The starting design is a helical minibinder of 93 residues, lying across two patches of a MerR family transcriptional regulator from Clostridium. Every structure and every change in binding described here is predicted rather than measured.

Target sequence: MNFSIKEVAEKLNISQYTLRYYEREGLIPSVQRDNNGRRVYTDADLGWLQIVCCMRATGMSISYIKKYVDLCISSKDTLDERRKIMLEQKEIIEEEIKKYTDLLELVNMKLDYYDKKVSKDELKELIIEKKK

Starting design: NIRAFFVKFQKRIEKALDAAVKGTDDDDPEKEEKVIEKFMEKMSPLERRMVRKIAKENGQSEEKALKHIAVTGPMKYLSVLLDFMKEELINSP

The predicted pose of the binder on its target:
């Protein structure tokens, strides 16, 4: 089963530029070319691309996705290296949770002002403390 | 608002790069760089600030950051977007 770059782009809901970029960065094994130089994707290529798209959706960088994929296809035991990548991703997500929590606190401070529970001057003082 | 603005920005640069490669099978790095240069000349002040911050945090050039923005999902940039959301919220009446 063979697919054109256009068919793959539509199937994965990404641009042809993105597919070419992923090939350049080594996120897919060697993509075959037909007699006219057009890219030909196999079912195996689609499988790898779906994994790449899932990891992209979680917020992983292109370089980390490549590193993770390379470890997954290695014949060596790469469990410790893959664990380290996931620990780094965990730390990124924890930082994002903290930033969202800070945003929620600011929204609550604004609501307290709109609800007349604090004065405008009190709100300014609370916001200054939040800036650090 | 900041998230929607950034998603539209990502789509604009991706679309510009995609238009440069549609209908060809050849990679053309010179054409790609021209698209990036022209795109950067027309970025708004807010878009420039976002690209600059992303580039700085990732230790990369602004041109490379823009290419990554074009091909990466918006969740990669959530930490940066949250910083801009916080700034906007602080400065609103």
């Amino acid at each position: 089963m063979n697919f054109s770059i256009k068919e793959v782009a539509e199937k994965l809901n990404i641009s042809q530029y993105t597919l070419r970029y992923y090939e350049r960065e080594g996120l897919i094994p060697s993509v075959q070319r037909d007699n006219n130089g057009r890219r030909v994707y196999t079912d195996a290529d689609l499988g790898w691309l779906q994994i790449v798209c899932c990891m992209r959706a979680t917020g992983m960088s292109i370089s980390y996705i490549k590193k993770y994929v390379d470890l997954c296809i290695s014949s060596k035991d790469t469990l410790d290296e893959r664990r380290k990548i996931m620990l780094e991703q965990k730390e990124i997500i924890e930082e994002e949770i903290k930033k969202y929590t800070d945003l929620l606190e600011l929204v609550n401070m604004k609501l307290d002002y709109y609800d007349k529970k604090v004065s405008k001057d009190e709100l300014k003082e609370l916001i200054i403390e939040k800036k650090k | 608002n900041i998230r929607a603005f950034f998603v539209k920005f990502q789509k604009r640069i991706e679309k510009a790069l995609d238009a440069a490669v549609k209908g060809t099978d050849d990679d053309d790095p010179e054409k790609e760089e021209k698209v990036i240069e022209k795109f950067m000349e027309k970025m708004s002040p807010l878009e420039r600030r976002m690209v600059r911050k992303i580039a700085k945090e990732n230790g990369q050039s602004e041109e490379k950051a823009l290419k990554h923005i074009a091909v990466t999902g918006p969740m990669k940039y959530l930490s940066v977007l949250l910083d801009f959301m916080k700034e906007e919220l602080i400065n609103s009446p």

At one patch, the binder's L17, V21, E32 and V71 surround target Y17, while an acidic binder loop meets target R20, R33 and R39. At the other, the binder's fifth helix lays L78, L82, M85 and L89 along the target helix carrying E96 to K110. Each new design is made from the best so far, called the parent, and judged against it.

Q: Suppose D18->Y and M85->I were present. Would this be a poorer binder?

A: Yes, it is predicted to be far poorer. Binder D18 hydrogen-bonds to the backbone of target Q16 and Y17, near the start of a helix, a natural place for aspartate. The bulky tyrosine still bonds to Q16 but gives up that backbone grip, a plausible cost. Isoleucine touches target L103 just as methionine does.

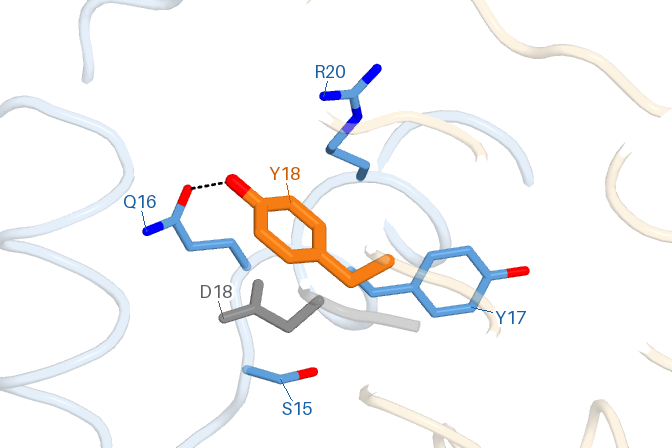
D18->Y near target S15, Q16 and Y17, with the old side chain gray, the new one orange and target residues blue. These views use one predicted model apiece and draw its polar contacts as dashes; the description keeps to bonds found in a majority of the models.

Q: Would E32->I, V71->A and M75->L help or hurt the interaction?

A: Hurt, and badly, in the prediction. Isoleucine cannot reproduce the glutamate's hydrogen bond to target Y17 or its salt bridge to R24. Alanine loses the valine's packing against target Y17 and its backbone bonds to Y22 and R56. Binder position 75 only grazes the target either way.

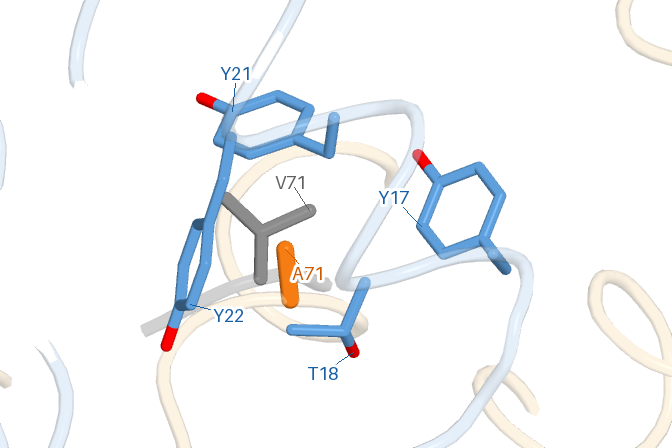
V71->A beside target Y17, T18, Y21 and Y22.

Q: How would you characterise the effect of D18->S, V71->W and K86->W?

A: Strongly unfavourable for predicted binding. No reliable pose emerges, so there are no new contacts to read. Tryptophan may be too large for the valine's place against target Y17, T18 and Y21, but any of these swaps could be responsible.

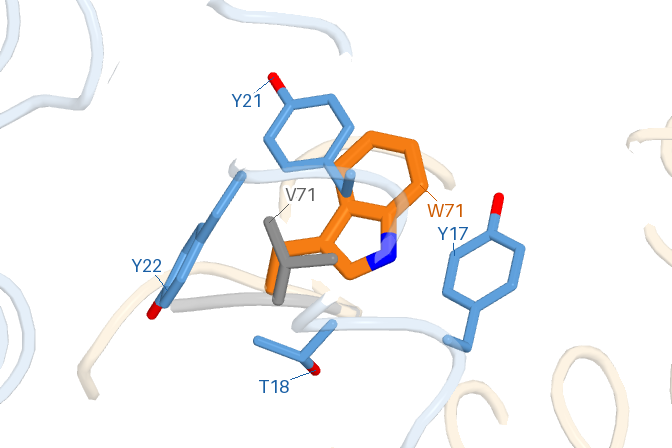
V71->W with target Y17, T18, Y21 and Y22.

Q: Do E14->H and T72->Q improve binding?

A: No, modelled binding gets worse. Histidine rests against target S15 without the glutamate's hydrogen bonds to S15 and T18. Glutamine adds bonds to target R56 and I62, but binder V21 loses contacts with target Y17 and R20. The gains apparently fail to cover the losses.

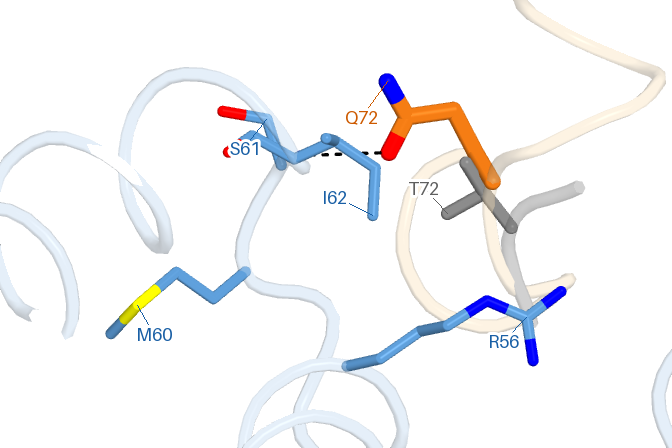
T72->Q near target R56, M60, S61 and I62.

Q: If E32->D, L89->P and I90->A were adopted, would they be worth keeping?

A: No, predicted binding declines sharply, and the binder cannot be placed with confidence. In the parent, L89 and I90 cover a patch including target L106, V107 and I127. Proline tends to break helices and alanine offers little surface, so this end may lose its hold.

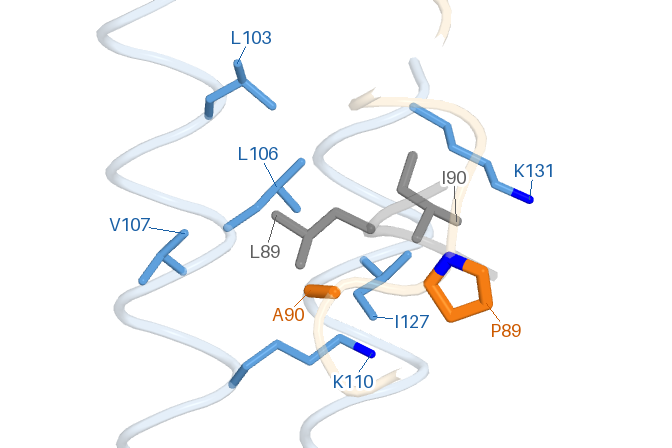
L89->P and I90->A laid onto the parent's pose, near target L106, V107, K110 and I127.

Q: Suppose the binder carried L17->W, K67->R and T72->A. Would it bind more poorly?

A: Yes, much more poorly, as computed. Tryptophan keeps the leucine's contact with target Y17, and alanine gains a backbone bond to target R56. However, the new arginine sits near target R24, where like charges probably repel, and binder E14 loses bonds to target S15 and T18.

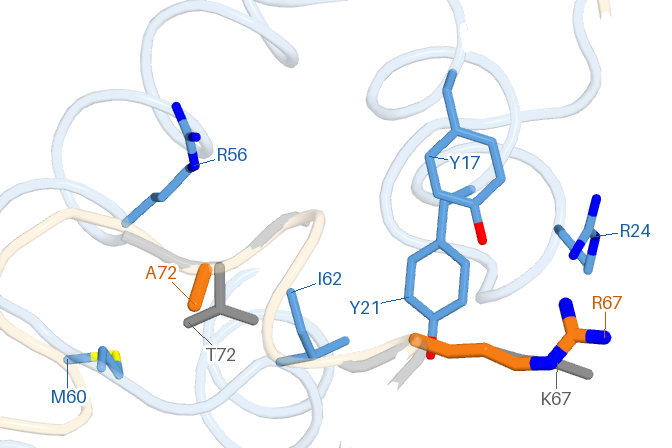
K67->R and T72->A among target Y21, R24, R56 and I62.

Q: Would L17->A, T24->V and I90->Q help or hurt?

A: They are predicted to hurt. All three positions keep their partners, so the contacts explain little. Perhaps alanine covers target Y17 less fully, or polar glutamine is a poorer match for the greasy target L106 and I127.

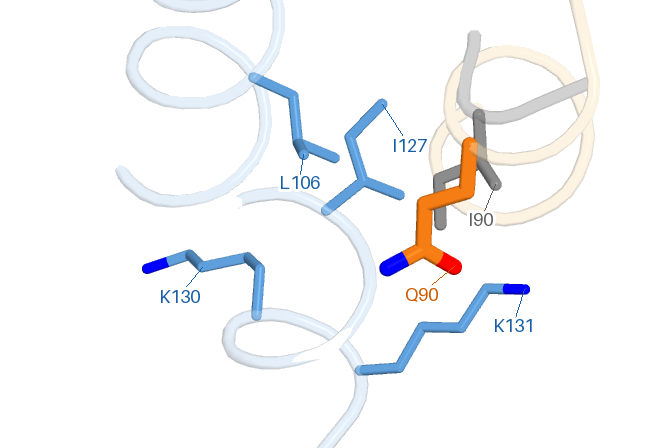
I90->Q beside target L106, I127, K130 and K131.

Q: What is the effect of L78->K and L82->F on binding?

A: Very unfavourable: computed binding suffers greatly. Lysine adds a salt bridge to target E96 and phenylalanine reaches target L103, both attractive on paper. Yet at the other patch, binder E14 and V71 lose bonds to target T18 and Y22 respectively. Larger side chains here may shift the whole binder.

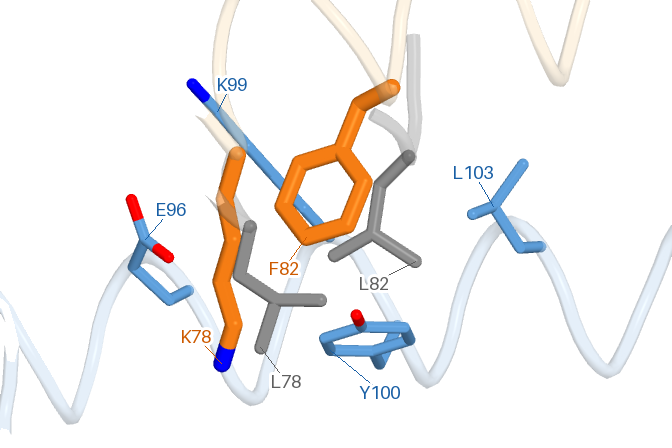
L78->K and L82->F along target E96, K99, Y100 and L103.

Q: Do E14->F, K76->R and D83->E improve binding?

A: No, the prediction is roughly neutral, and the parent stays. Arginine still lies against target G59 and S61, and glutamate preserves the salt bridge to target K99. Phenylalanine abandons the hydrogen bonds to target S15 and T18, suggesting that these are dispensable or offset by gains elsewhere, such as binder K67 meeting target Y21.

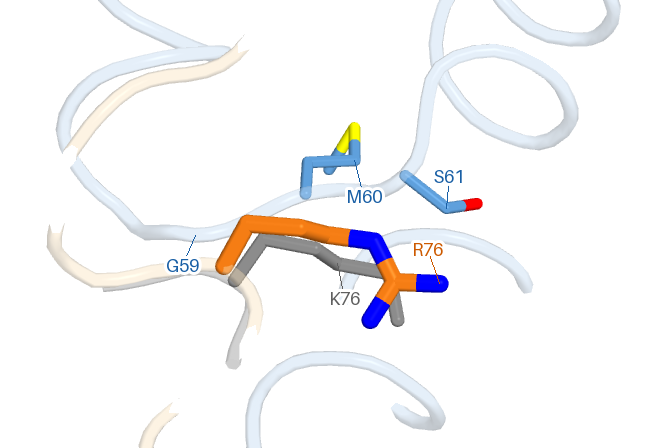
K76->R next to target G59, M60 and S61.

Q: If E14->D and K22->V were adopted, would they be worth keeping?

A: Yes, predicted binding improves, and this design becomes the parent. The shorter aspartate keeps a hydrogen bond to target S15 but lets go of T18. Valine, like the lysine before it, only brushes target Q16. Elsewhere, binder D26 gains a salt bridge to target R33, and binder V21 and K67 settle against target Q16 and Y21. The benefit may be indirect, and neither swap can claim it alone.

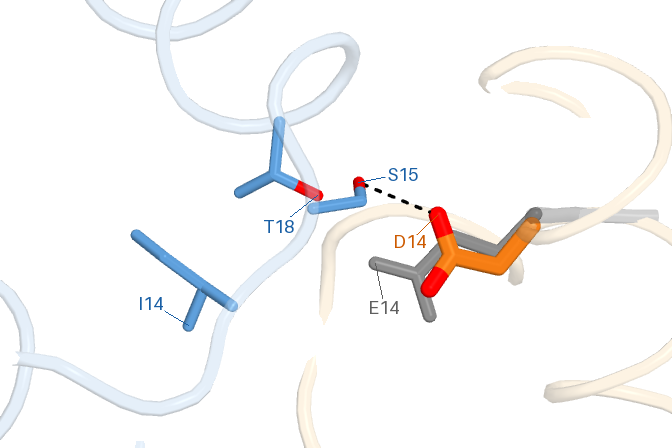
E14->D near target I14, S15 and T18.

Q: Suppose I54->V, K56->E and L89->I were added. Would the result be a poorer binder?

A: Yes, a far poorer one is predicted. Binder positions 54 and 56 make no lasting target contact, though they could affect the fold. Isoleucine at 89 stays with target K110 but loses the leucine's packing against L106 and V107, suggesting that shape matters here as well as hydrophobicity.

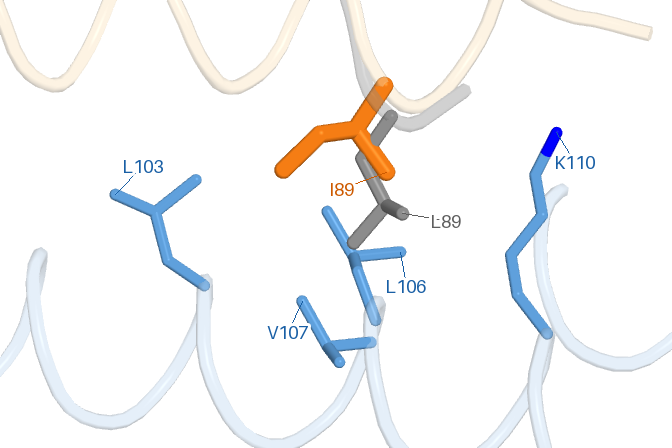
L89->I beside target L103, L106, V107 and K110.

Q: Would H68->L, T72->S and G73->H help or hurt the interaction?

A: Help, by the prediction, and all three pass into the new parent. Leucine stays against the ring of target Y21, though without the old hydrogen bond. Serine, like threonine, makes only glancing contact. Histidine at 73 leans on target R56 and A57, where glycine has no side chain to offer. That added surface is a plausible reason, although it is not tested separately.

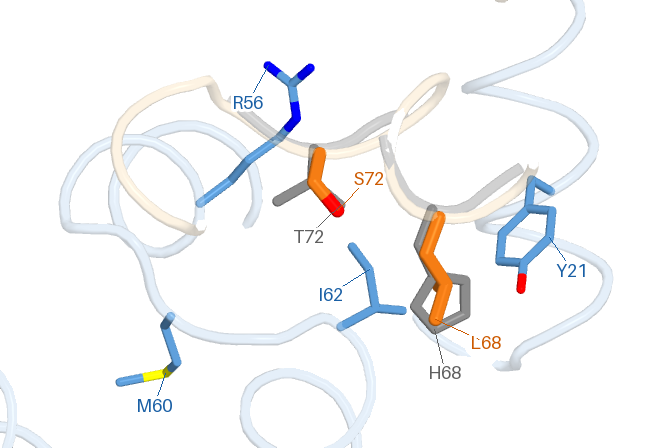
H68->L and T72->S among target Y21, R56, M60 and I62.

Q: How would you describe the effect of L17->A and L82->H?

A: Highly unfavourable for modelled binding, with no trustworthy pose. The parent's L17 touches target Y17, and its L82 nestles among target E96, K99 and Y100. Taking a leucine from each patch may loosen both at once.

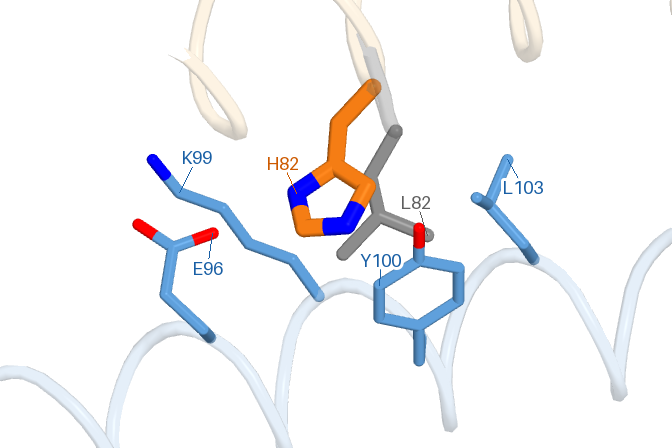
L82->H with target E96, K99, Y100 and L103.

Q: Does combining D27->G, L82->R and S92->L improve binding?

A: No, binding is expected to worsen. Glycine forfeits the salt bridge to target R20, and leucine at 92 loses the serine's side-chain bond to target K110. Arginine pairs with target E96, but binder D83 parts from target K99, so the new salt bridge comes alongside the loss of established ones.

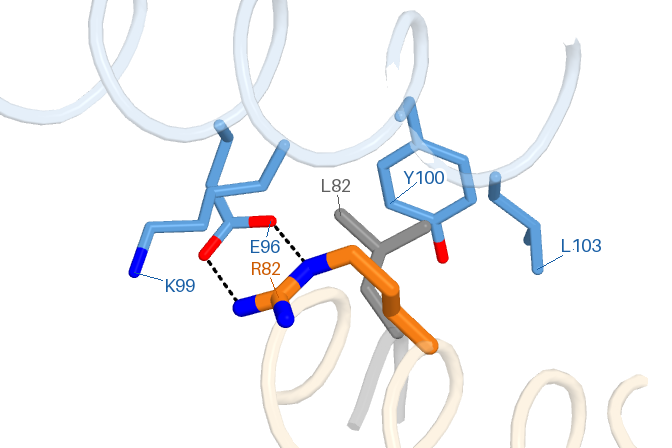
L82->R among target E96, K99, Y100 and L103.

Q: Would E32->D, S79->T and D83->N be worth keeping?

A: No, computed binding declines. Aspartate retains the contacts with target Y17 and R24. Threonine moves its hydrogen bonding from target K99 to E96, and asparagine reduces the K99 salt bridge to a hydrogen bond. Binder D26 also loses its pairing with target R33, so weaker charge matching may contribute.

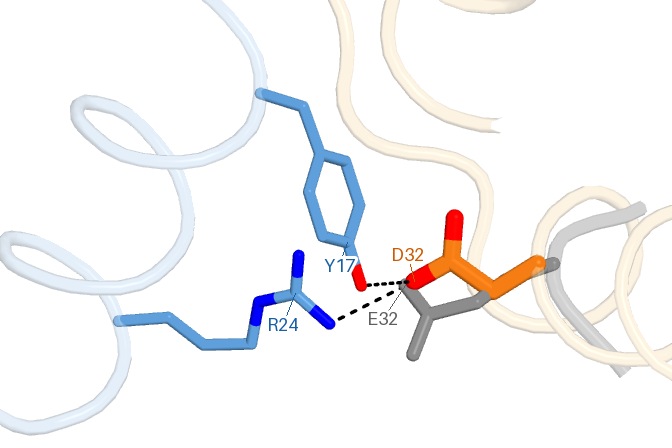
E32->D beside target Y17 and R24.

Q: Suppose K67->E, K76->L and L82->F were present. Would binding be poorer?

A: Yes, it is predicted to be. The new glutamate engages target Y17, Y21 and R24, but binder E32 loses its own bond to target Y17. Leucine at 76 loses touch with target G59. Phenylalanine trades target E96 and Y100 for L103, and the salt bridge from binder D83 to target K99 disappears, so the ring may fit this site poorly.

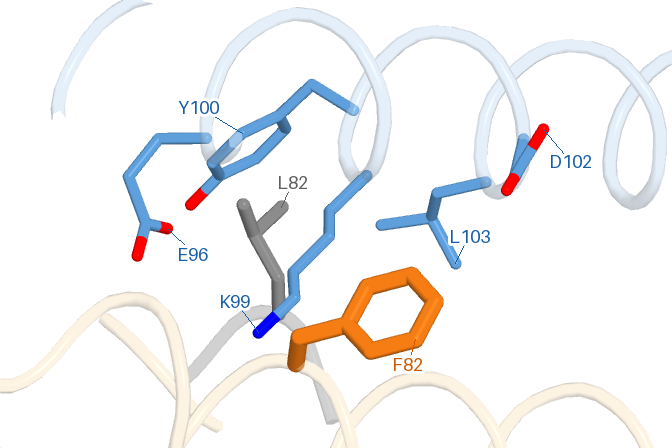
L82->F near target E96, K99, Y100 and L103.

Q: Would D18->N and K76->S help or hurt?

A: Neither, really: predicted binding is about the same, and the parent is retained. Asparagine reproduces the aspartate's bonds to the backbone of target Q16 and Y17, suggesting that size and geometry count for more than charge there. Serine replaces the lysine's packing with a hydrogen bond to the backbone of target G59.

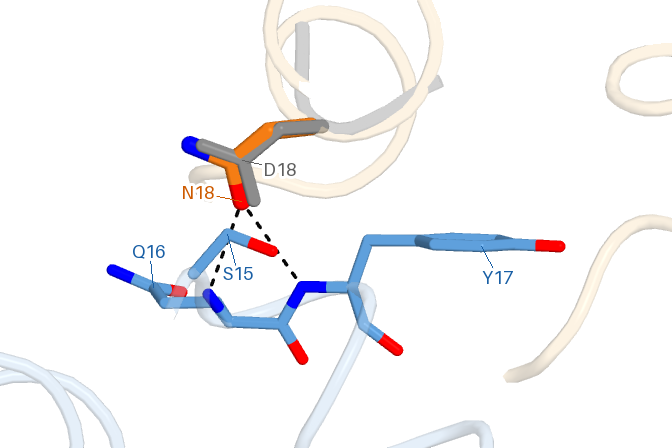
D18->N next to target S15, Q16 and Y17.

Q: How would you characterise the effect of D14->G, V71->Y and D83->S?

A: Unfavourable, with a large predicted loss. Glycine drops the bond to target S15, and serine drops the salt bridge to target K99. Tyrosine bonds to target Y21 but lacks the valine's backbone bonds to Y22 and R56, perhaps because its bulk displaces the binder's main chain.

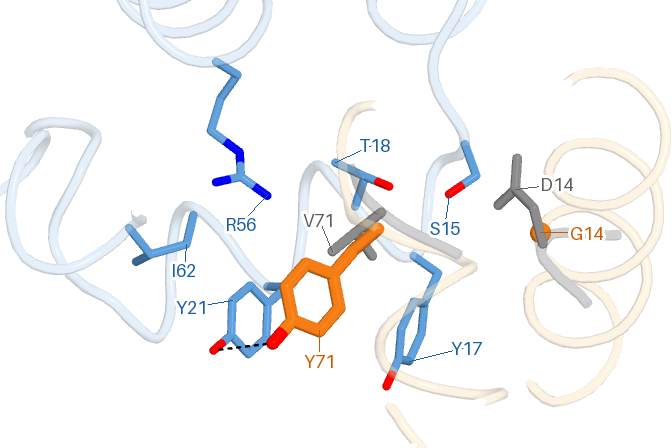
V71->Y and D14->G among target S15, Y17, T18, Y21 and R56.

Q: Do T24->V, E32->Q and L82->Q improve binding?

A: No, they make modelled binding worse. Valine lacks the hydroxyl that bonds to target R20. Uncharged glutamine at 32 scarcely reaches target Y17 and R24, both held by the glutamate. Glutamine at 82 keeps the leucine's neighbours, adds target L103 and bonds to the backbone of target E96, yet the design still falls behind.

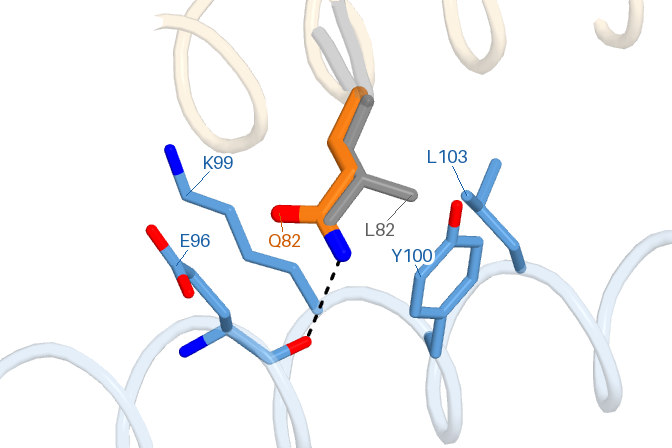
L82->Q beside target E96, K99, Y100 and L103.

The best design overall carries E14->D, K22->V, H68->L, T72->S and G73->H. It is predicted to bind far better than the starting design, with a confidently modelled interface.

Final sequence: NIRAFFVKFQKRIDKALDAAVVGTDDDDPEKEEKVIEKFMEKMSPLERRMVRKIAKENGQSEEKALKLIAVSHPMKYLSVLLDFMKEELINSP

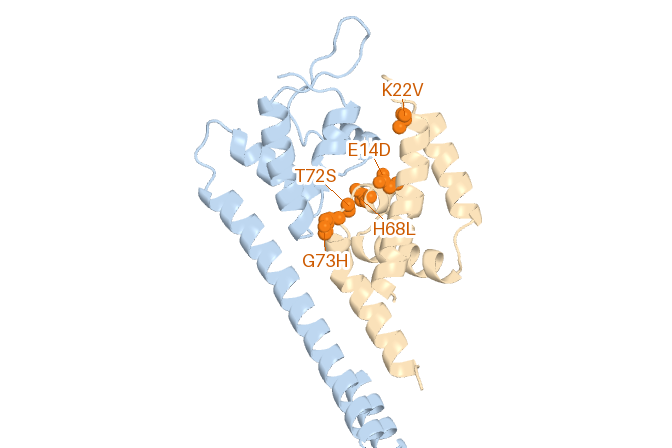
The whole final complex, with the target pale blue, the binder pale orange and side chains that differ from the start as orange spheres.

What, then, does this target want? Because the swaps come in groups, lessons about single positions remain inferences. Around target Y17 and Y21, the predictions favour moderately sized hydrophobic side chains: binder L17, V21, L68 and V71, with H73 reaching target R56 and A57 nearby. They favour aspartate or asparagine at binder position 18 to meet the target backbone, and aspartate at 14 beside target S15. The acidic binder residues D26, D27 and E32 answer target R33, R20 and R24 respectively.

Along the target helix from E96 to K110, the predictions favour leucines at binder positions 78, 82 and 89, isoleucine at 90, and an acid at 83 facing target K99. Binder position 76 appears more forgiving, accepting arginine or serine.

Every design that replaces binder L17, E32, V71, L82 or L89 is predicted to bind worse. The predictions also argue against proline in the fifth helix, added positive charge beside target R24, and new salt bridges or hydrogen bonds that come at the expense of the existing fit.